User: What is the starting design, and how does it sit on its target?

The target, CRISPR-associated endoribonuclease Cas2 from Bacillota: MNRITNNVTLVCYDISNDKLRRKIDNCLKDYGIRLQYSVFLCRIEQTGVERLRRKLANIHSQFEKEYNPRDSLIFVEHIPECQIEFFFDKGIKLSNQEYKIF

The starting antibody Fv: VH: EVQLVESGGGLVQPGGSLRLSCAASGFTDEDYGMSWVRQAPGKGLEWVASINYDGSSTDYADSVKGRFTISADTSKNTAYLQMNSLRAEDTAVYYCARLVIYLLLFDLWGQGTLVTVSS VL: DIQMTQSPSSLSASVGDRVTITCRASQDIYSWLAWYQQKPGKAPKLLIYSASRLQSGVPSRFSGSGSGTDFTLTISSLQPEDFATYYCQQGLNSPLTFGQGTKVEIK

Backbone model:
């Protein structure tokens, strides 16, 4: 299987419950790097996204009785990395670089 | 608890062959692969090869490409490094390391096995 | 290939000192950086991943910072058990590459 990609997935979340938010954060750190407090950039392909969805769904199910209807988590998939712009920030630059992912 | 145990090191003549094994207890899910990282005596760490969890993707350092082959037997939770056409500069401690695939880093290491290539 | 350069190559410090080790990448690697500790005769051990996140079981006196090309490992109060060689490693792309190492000696 060829695992070369230059597309990324952003995972963005707004979670009110501190314990749930920390568990989501801990899960995402194994899949990518943090761009903002609640935004991760993940180098994941279709099967990796499916695994991450399952892990996040399991975490969320542990908090059903504490659910806040204004909480959200979104996936933005298939983003060419060069299409991401940090408008005010010079410290992080994204590129068309192809990644070898095993 | 996952542990990695290497075996197969030893003394070999230049041009010879060895096969290293890395047995994992409690290996694996799809987020992990296996790698070999070597360290020549008194020197730093050098990545050698990696393989993903199902054996479908491999990669090698240029210094070993064409001579070394990484493989896996998932039924035995074991990765292998077949080393052919060995040279003196291949002398090193060879570590088996678990690759965290999406981060490209090594979160678990074996104890290492010494390979000495000498006349 | 991405070259990783560590500074200093070695240092001596006293117990209780703050120790800083730097690592520079030959190109932007964002935050795809790990730090390892290796004690004599032992395998490396992961300390820091994603530039600044502490691996489970690692003492809080260790911290990492930086992004882009310049990264720092800090030991806030050096302990006798911190005598080791430290390596950075980029996780942006294959071939995976390490810095040459920084040897920390306790006076």
């Amino acid at each position: 299987m060829n695992r070369i990609t230059n597309n990324v997935t952003l995972v963005c979340y707004d979670i009110s419950n501190d314990k749930l938010r920390r568990k989501i954060d801990n899960c995402l750190k194994d899949y990518g790097i943090r761009l903002q407090y609640s935004v991760f950039l993940c180098r994941i392909e279709q099967t990796g996204v499916e695994r991450l969805r399952r892990k996040l769904a399991n975490i969320h199910s542990q908090f059903e009785k504490e659910y806040n209807p204004r909480d959200s988590l979104i996936f933005v998939e298939h983003i060419p990395e060069c299409q991401i712009e940090f408008f005010f920030d010079k410290g992080i630059k994204l590129s068309n670089q192809e990644y070898k992912i095993f | 608890e996952v542990q990695l145990v290497e075996s197969g090191g030893g003394l070999v003549q230049p041009g010879g062959s060895l096969r290293l094994s890395c047995a994992a207890s409690g290996f694996t899910d799809e987020d992990y692969g296996m790698s070999w990282v070597r360290q020549a005596p008194g020197k730093g760490l050098e990545w050698v090869a990696s393989i993903n969890y199902d054996g479908s993707s491999t990669d090698y350092a240029d210094s070993v490409k064409g001579r070394f082959t990484i493989s896996a037997d998932t039924s035995k939770n074991t990765a292998y490094l077949q080393m052919n056409s060995l040279r003196a500069e291949d002398t090193a401690v060879y570590y088996c390391a678990r690759l965290v695939i999406y981060l490209l880093l090594f979160d678990l290491w074996g104890q290492g096995t010494l390979v000495t290539v000498s006349s | 290939d991405i070259q990783m350069t560590q500074s200093p190559s070695s240092l001596s410090a006293s117990v209780g000192d703050r120790v800083t080790i730097t690592c520079r990448a030959s190109q932007d690697i964002y935050s795809w950086l790990a730090w390892y500790q290796q004690k004599p005769g032992k395998a490396p051990k992961l300390l820091i991943y994603s530039a600044s996140r502490l691996q489970s079981g690692v003492p809080s006196r260790f911290s990492g910072s930086g992004s882009g090309t310049d990264f720092t490992l800090t030991i806030s109060s050096l302990q006798p058990e911190d005598f080791a060689t430290y390596y950075c490693q980029q996780g942006l792309n294959s071939p995976l590459t390490f810095g040459q190492g920084t040897k920390v000696e306790i006076k």

Expert: No experiment stands behind these structures or outcomes; all are predictions. Binder residues carry HC or LC, for heavy or light chain, and unprefixed residues are the target's. Numbering is sequential along each chain.

HC CDR-H2 and CDR-H3 surround Phe102, the target's last residue. HC Tyr102 lies against Tyr31 and Ile44, while HC Asp31 pairs with Arg51 and Lys55 on a helix. LC CDR-L1 covers Ile33 and the loop around Lys93, and the CDR-L3 backbone hydrogen-bonds to Arg43.

User: Does the first trial, LC Asp28→Tyr, hurt or help binding?

Expert: It helps greatly, by prediction, and this becomes the working design. The aspartate only grazes Lys93, whereas the ring packs against Ile92, plausibly burying hydrophobic surface. HC Ser57 also gains contacts, so the benefit may not all be local.

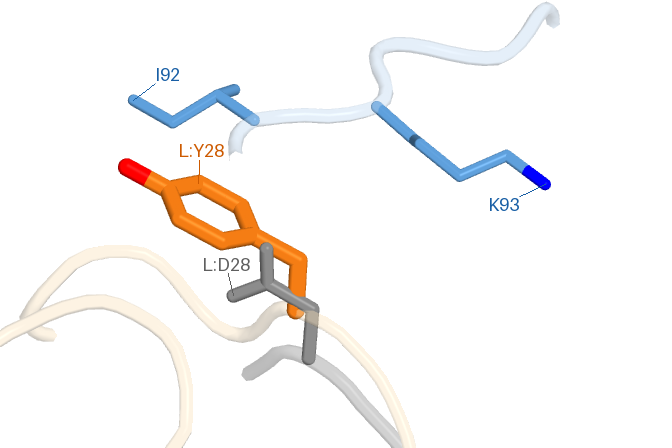
LC Asp28→Tyr near Ile92 and Lys93, with the old side chain gray, the new one orange and target residues blue. Throughout, dashed lines are the polar contacts of just the one model drawn; some don't hold up in repeat predictions, and the text doesn't count them.

User: Is HC Tyr102→Gly/Leu103→Pro likely to strengthen binding?

Expert: No, it probably weakens it severely. The tyrosine packs on Tyr31 and Ile44 and hydrogen-bonds to Arg51, and the leucine rests on Asp30 and Gly32. The variant has no reliable pose. Glycine removes a side chain and proline constrains the backbone, so either could unsettle CDR-H3.

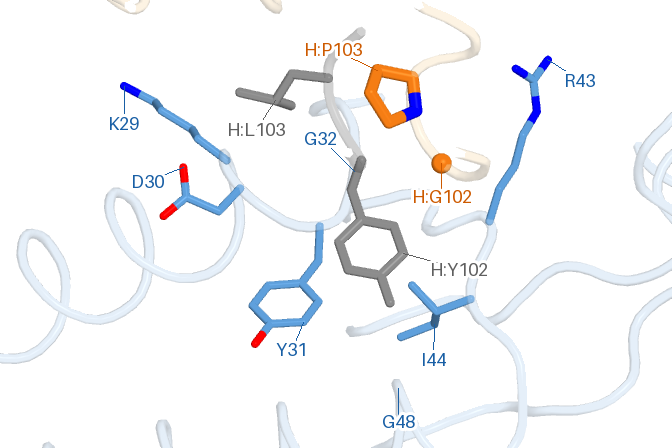
HC Tyr102→Gly/Leu103→Pro with Asp30, Tyr31, Gly32 and Ile44.

User: Does HC Leu99→Ile/Leu104→Tyr reduce binding?

Expert: Yes, the predicted reduction is large. Both leucines touch Phe102. The isoleucine makes no consistent contact, and the tyrosine meets Ile4 instead. The pocket around Phe102 seems sensitive to shape, though neither edit can be singled out.

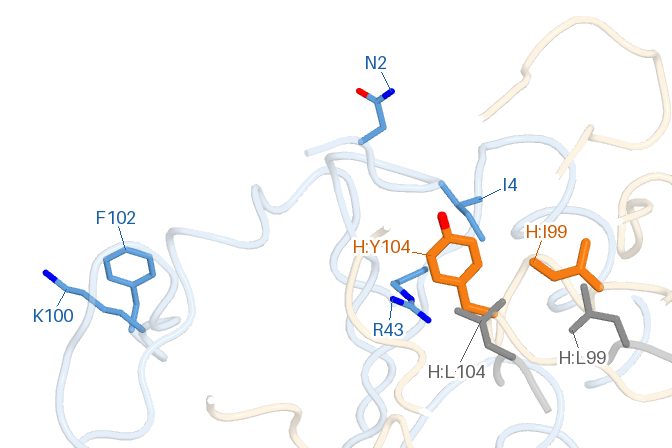
HC Leu99→Ile/Leu104→Tyr with Ile4 and Phe102.

User: Is LC Gln27→Lys/Ser31→Met an upgrade?

Expert: No, a predicted downgrade. The lysine loses the glutamine's faint contact with Gln97. The serine sits against Ile33, but the methionine only brushes Arg53, in a different pose. A long side chain may not fit beside Ile33, although the lysine could also be responsible.

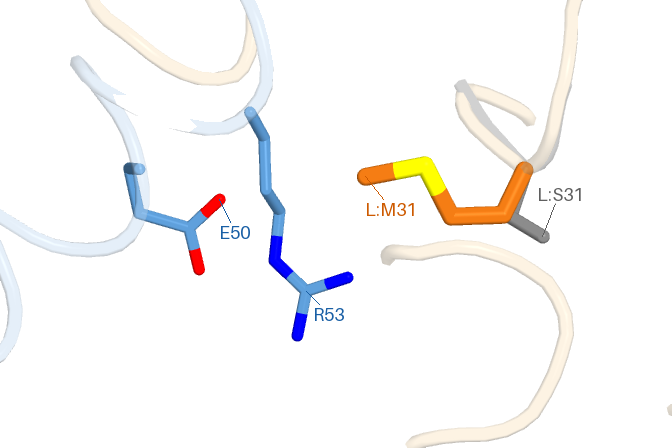
LC Ser31→Met near Glu50 and Arg53, with the old binder laid onto the new pose.

User: Suppose LC Ser31→Pro is introduced. Is binding predicted to drop?

Expert: Yes, steeply. Proline keeps the Ile33 contact and adds Leu94. Farther away, HC Asp31 loses its salt bridge to Arg51, while its neighbors gain others. The contacts don't readily explain the drop; proline may strain CDR-L1.

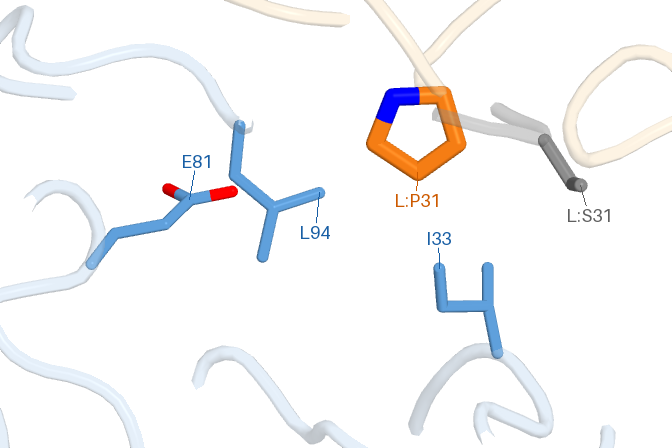
LC Ser31→Pro with Ile33 and Leu94.

User: Would you rate LC Tyr30→Lys as positive, negative or null for affinity?

Expert: Null, by prediction, so it is not kept. The tyrosine lies among Ile33, Leu41, Phe86 and Leu94 and hydrogen-bonds to Glu81. Lysine still packs on Ile33 and Leu41 and forms a salt bridge with Glu81, which may offset losing the ring.

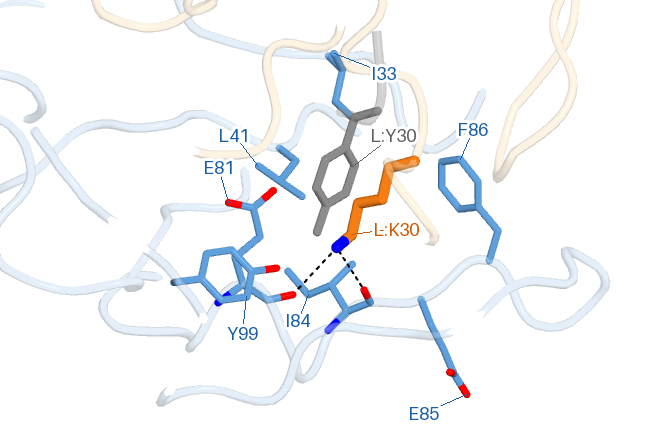
LC Tyr30→Lys with Ile33, Leu41, Glu81 and Phe86.

User: Does LC Leu92→Ile hurt or help?

Expert: It hurts badly in the prediction. The backbone hydrogen bond to Arg43 survives, but the packing on Tyr99 goes, as do bonds from HC Ser57 and HC Thr58 to Lys100. Isoleucine branches closer to the backbone, which may fit poorly against the target's tail.

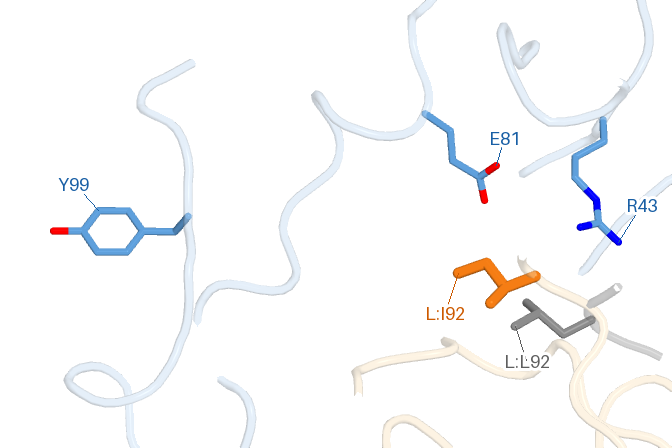
LC Leu92→Ile with Arg43 and Tyr99.

User: Is HC Ser50→Met/Val100→His likely to strengthen binding?

Expert: No, it is probably neutral, and the working design stays. Methionine touches Phe102 as serine does. Histidine packs on Asp30 and bonds to its backbone, where valine hardly reaches. However, HC Asp59 and HC Leu99 lose Phe102, so gains and losses may cancel.

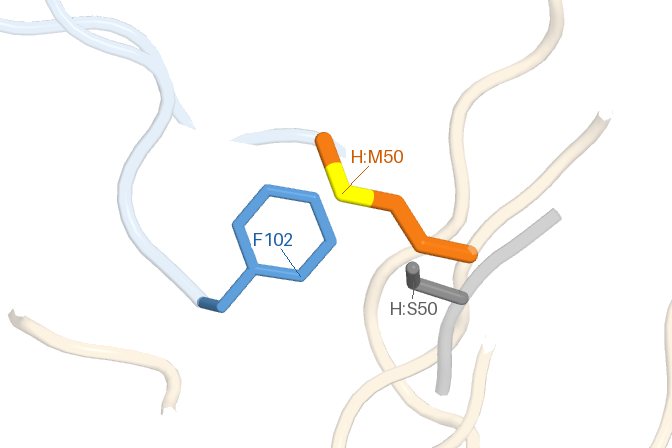
HC Ser50→Met beside Phe102.

User: Does HC Val100→Leu reduce binding?

Expert: No, it increases predicted binding and joins the working design. Leucine is one carbon longer and turns a glancing contact with Asp30 into real packing, apparently without disturbing the pocket around Phe102. LC Gln27 also regains a hydrogen bond to Gln97.

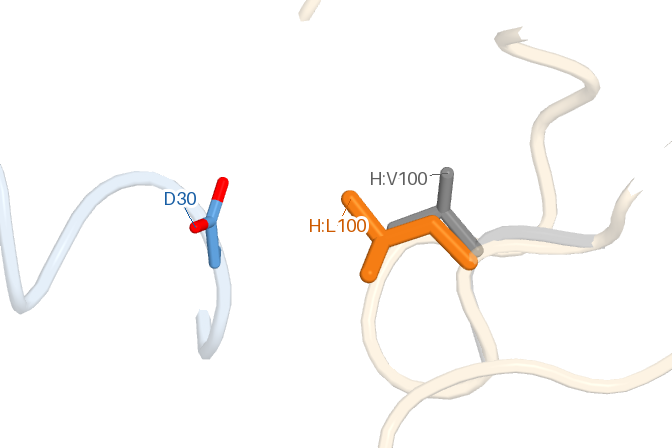
HC Val100→Leu beside Asp30.

User: Is HC Asp59→Tyr/Leu99→Ile an upgrade?

Expert: No, a major predicted downgrade. Both original residues touch Phe102, whereas the tyrosine just skims Met1 and the isoleucine finds no stable partner. HC Asn52 loses Phe102 too. Both trials containing HC Ile99 fare poorly, which casts suspicion on it without isolating it.

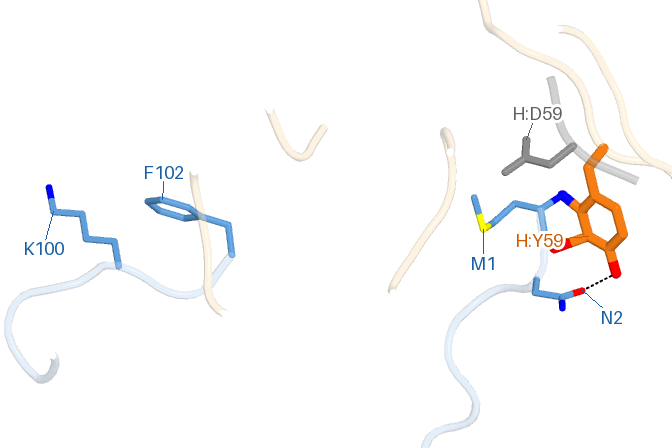
HC Asp59→Tyr with Met1 and Phe102.

User: Suppose LC Tyr30→Lys is introduced now, with HC Leu100 present. Is binding predicted to drop?

Expert: No, it is predicted to stay about level, and the edit is not kept. Lysine gives up Leu41 and Phe86 but holds Ile33 and Leu94, pairs with Glu81 and hydrogen-bonds to Tyr99. Again this looks like an even trade of packing for polar contacts.

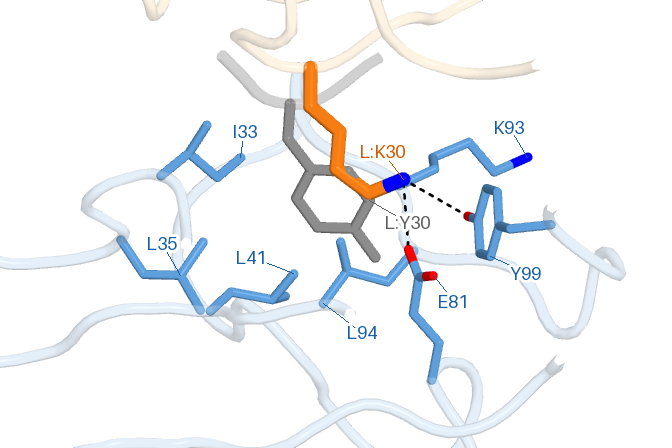
LC Tyr30→Lys with Ile33, Glu81, Leu94 and Tyr99.

User: How would you rate LC Tyr30→Lys/Arg53→Asp for affinity?

Expert: Positive, most likely, and both edits enter the working design. The lysine makes the same contacts as in the previous trial. LC Arg53 pairs with Asp25 but sits near the positive Lys29 and Arg34; aspartate forms a salt bridge with Lys29 instead. Since the lysine alone is neutral, the gain points to this charge reversal, at least in this pairing.

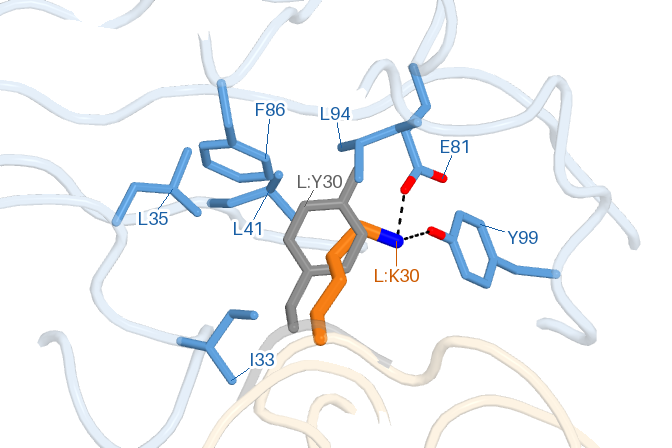
LC Tyr30→Lys with Ile33, Glu81, Leu94 and Tyr99.

User: Does HC Glu30→Tyr/Tyr102→Asn hurt or help?

Expert: It hurts predicted binding considerably. The new tyrosine packs on Arg51 as the glutamate does, but has no negative charge. Asparagine keeps Tyr31 and the backbone bond to Arg43, yet loses Ile44 and the hydrogen bond to Arg51, and the pose shifts. It may be too short to replace the ring, though both edits could contribute.

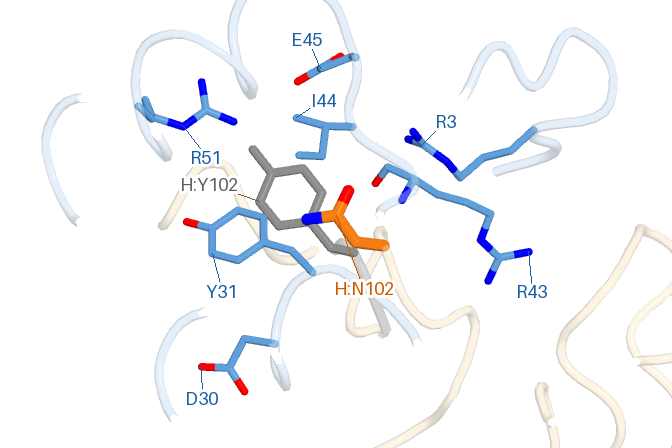
HC Tyr102→Asn with Tyr31, Arg43, Ile44 and Arg51.

User: Is LC Ser31→Asp/Gly91→Lys likely to strengthen binding?

Expert: No, it probably weakens it a great deal. Aspartate scarcely reaches Ile33 or Arg34, and lysine loses the glycine's backbone bond to Arg43. HC Tyr102 also loses its bond to Arg43, and LC Lys30 its salt bridge to Glu81. A long positive side chain may crowd or repel Arg43, but its share is not isolated.

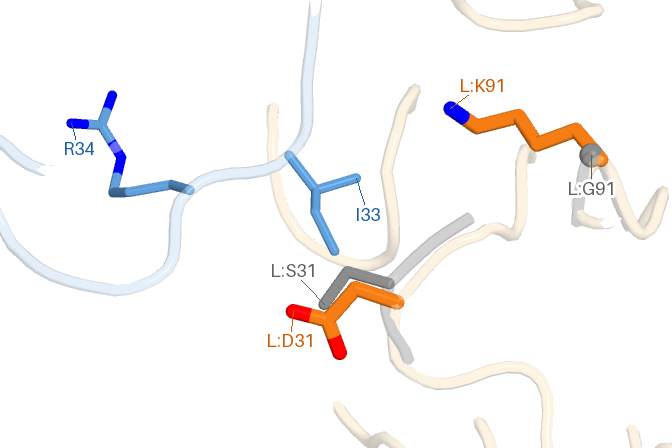
LC Ser31→Asp/Gly91→Lys with Ile33 and Arg34.

User: Does HC Glu30→Met/Asp31→Leu reduce binding?

Expert: Yes, predicted binding falls sharply. Methionine keeps the packing on Arg51. Leucine touches Asp30 and Tyr31 but cannot replace the aspartate's hydrogen bond to Tyr31 or its salt bridges to Arg51 and Lys55. The pose shifts, and HC Asp29 loses Lys55 as well. Removing two acids opposite a basic helix is the likely cost.

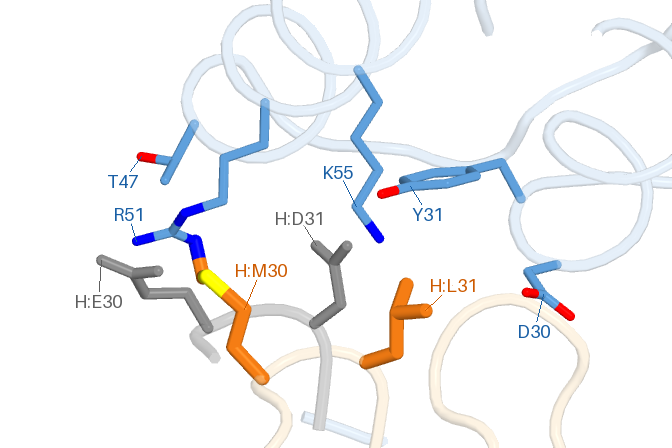
HC Glu30→Met/Asp31→Leu with Tyr31, Arg51 and Lys55.

User: Is LC Tyr28→Asp/Ser31→Thr an upgrade?

Expert: Yes, a predicted upgrade, and both edits are carried forward. The tyrosine, by now resting on Leu94 rather than Ile92, gives way to the original aspartate, which packs on Lys93. Threonine touches Ile33 less than serine does. Meanwhile LC Lys30 gains Ile92 and a bond to the Lys93 backbone, so the loop may settle better as a whole. Neither edit can take the credit alone.

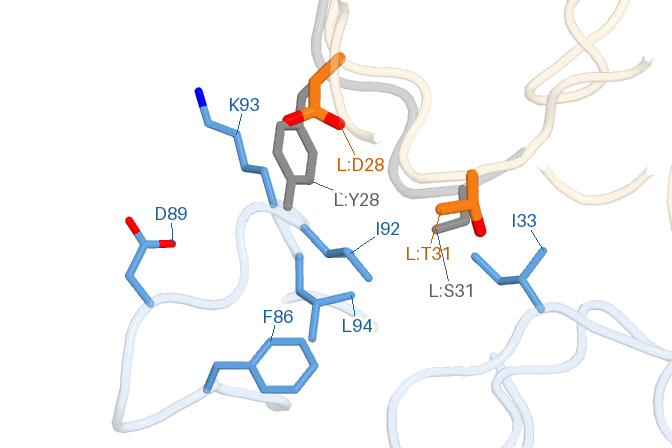
LC Tyr28→Asp/Ser31→Thr with Ile33, Ile92, Lys93 and Leu94.

User: Suppose HC Leu103→Tyr is introduced. Is binding predicted to drop?

Expert: Yes, drastically. Leucine fits against Asp30 and Gly32, and with tyrosine no dependable pose emerges. The larger, rigid ring probably lacks room so close to the target's backbone.

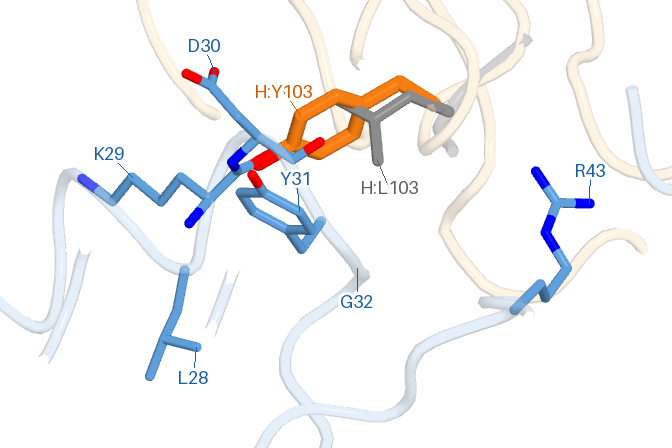
HC Leu103→Tyr near Asp30 and Gly32, with the variant laid onto the earlier design's pose.

User: Which design is best overall?

Expert: The working design after LC Tyr28→Asp/Ser31→Thr: VH: EVQLVESGGGLVQPGGSLRLSCAASGFTDEDYGMSWVRQAPGKGLEWVASINYDGSSTDYADSVKGRFTISADTSKNTAYLQMNSLRAEDTAVYYCARLLIYLLLFDLWGQGTLVTVSS VL: DIQMTQSPSSLSASVGDRVTITCRASQDIKTWLAWYQQKPGKAPKLLIYSASDLQSGVPSRFSGSGSGTDFTLTISSLQPEDFATYYCQQGLNSPLTFGQGTKVEIK

It differs from the start by HC Val100→Leu and LC Tyr30→Lys/Ser31→Thr/Arg53→Asp. Its predicted binding is far better, and its modelled interface is confident.

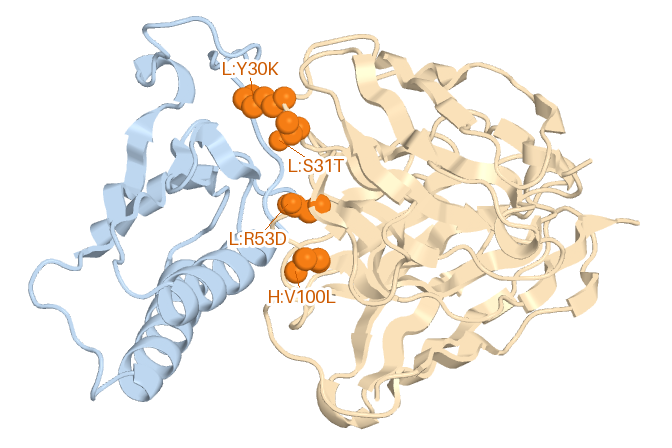
The final complex, with the target pale blue, the binder pale orange and side chains that differ from the start as orange spheres.

User: What does this target want from a binder?

Expert: The predictions favor a close-fitting pocket for Phe102, lined by HC Leu99, HC Ile101, HC Leu104 and CDR-H2. They favor leucines at HC 100 and HC 103 against Asp30, and tyrosine at HC 102 against Tyr31 and Ile44. Acidic residues at HC 29 to 31 suit Arg51 and Lys55, and LC Asp53 suits the surroundings of Lys29.

Around Arg43, they favor keeping LC Gly91 and LC Leu92, whose backbones bond to it. LC 30 accepts tyrosine or lysine, each offering packing plus a partner for Glu81. LC 31 does best with serine or threonine, and the better choice at LC 28 seems to depend on its neighbors.

They disfavor proline at LC 31, isoleucine at LC 92 and tyrosine at HC 103. On the weaker evidence of paired edits, they also disfavor reshaping the Phe102 pocket, shrinking HC Tyr102, removing the CDR-H1 acids and placing lysine beside Arg43.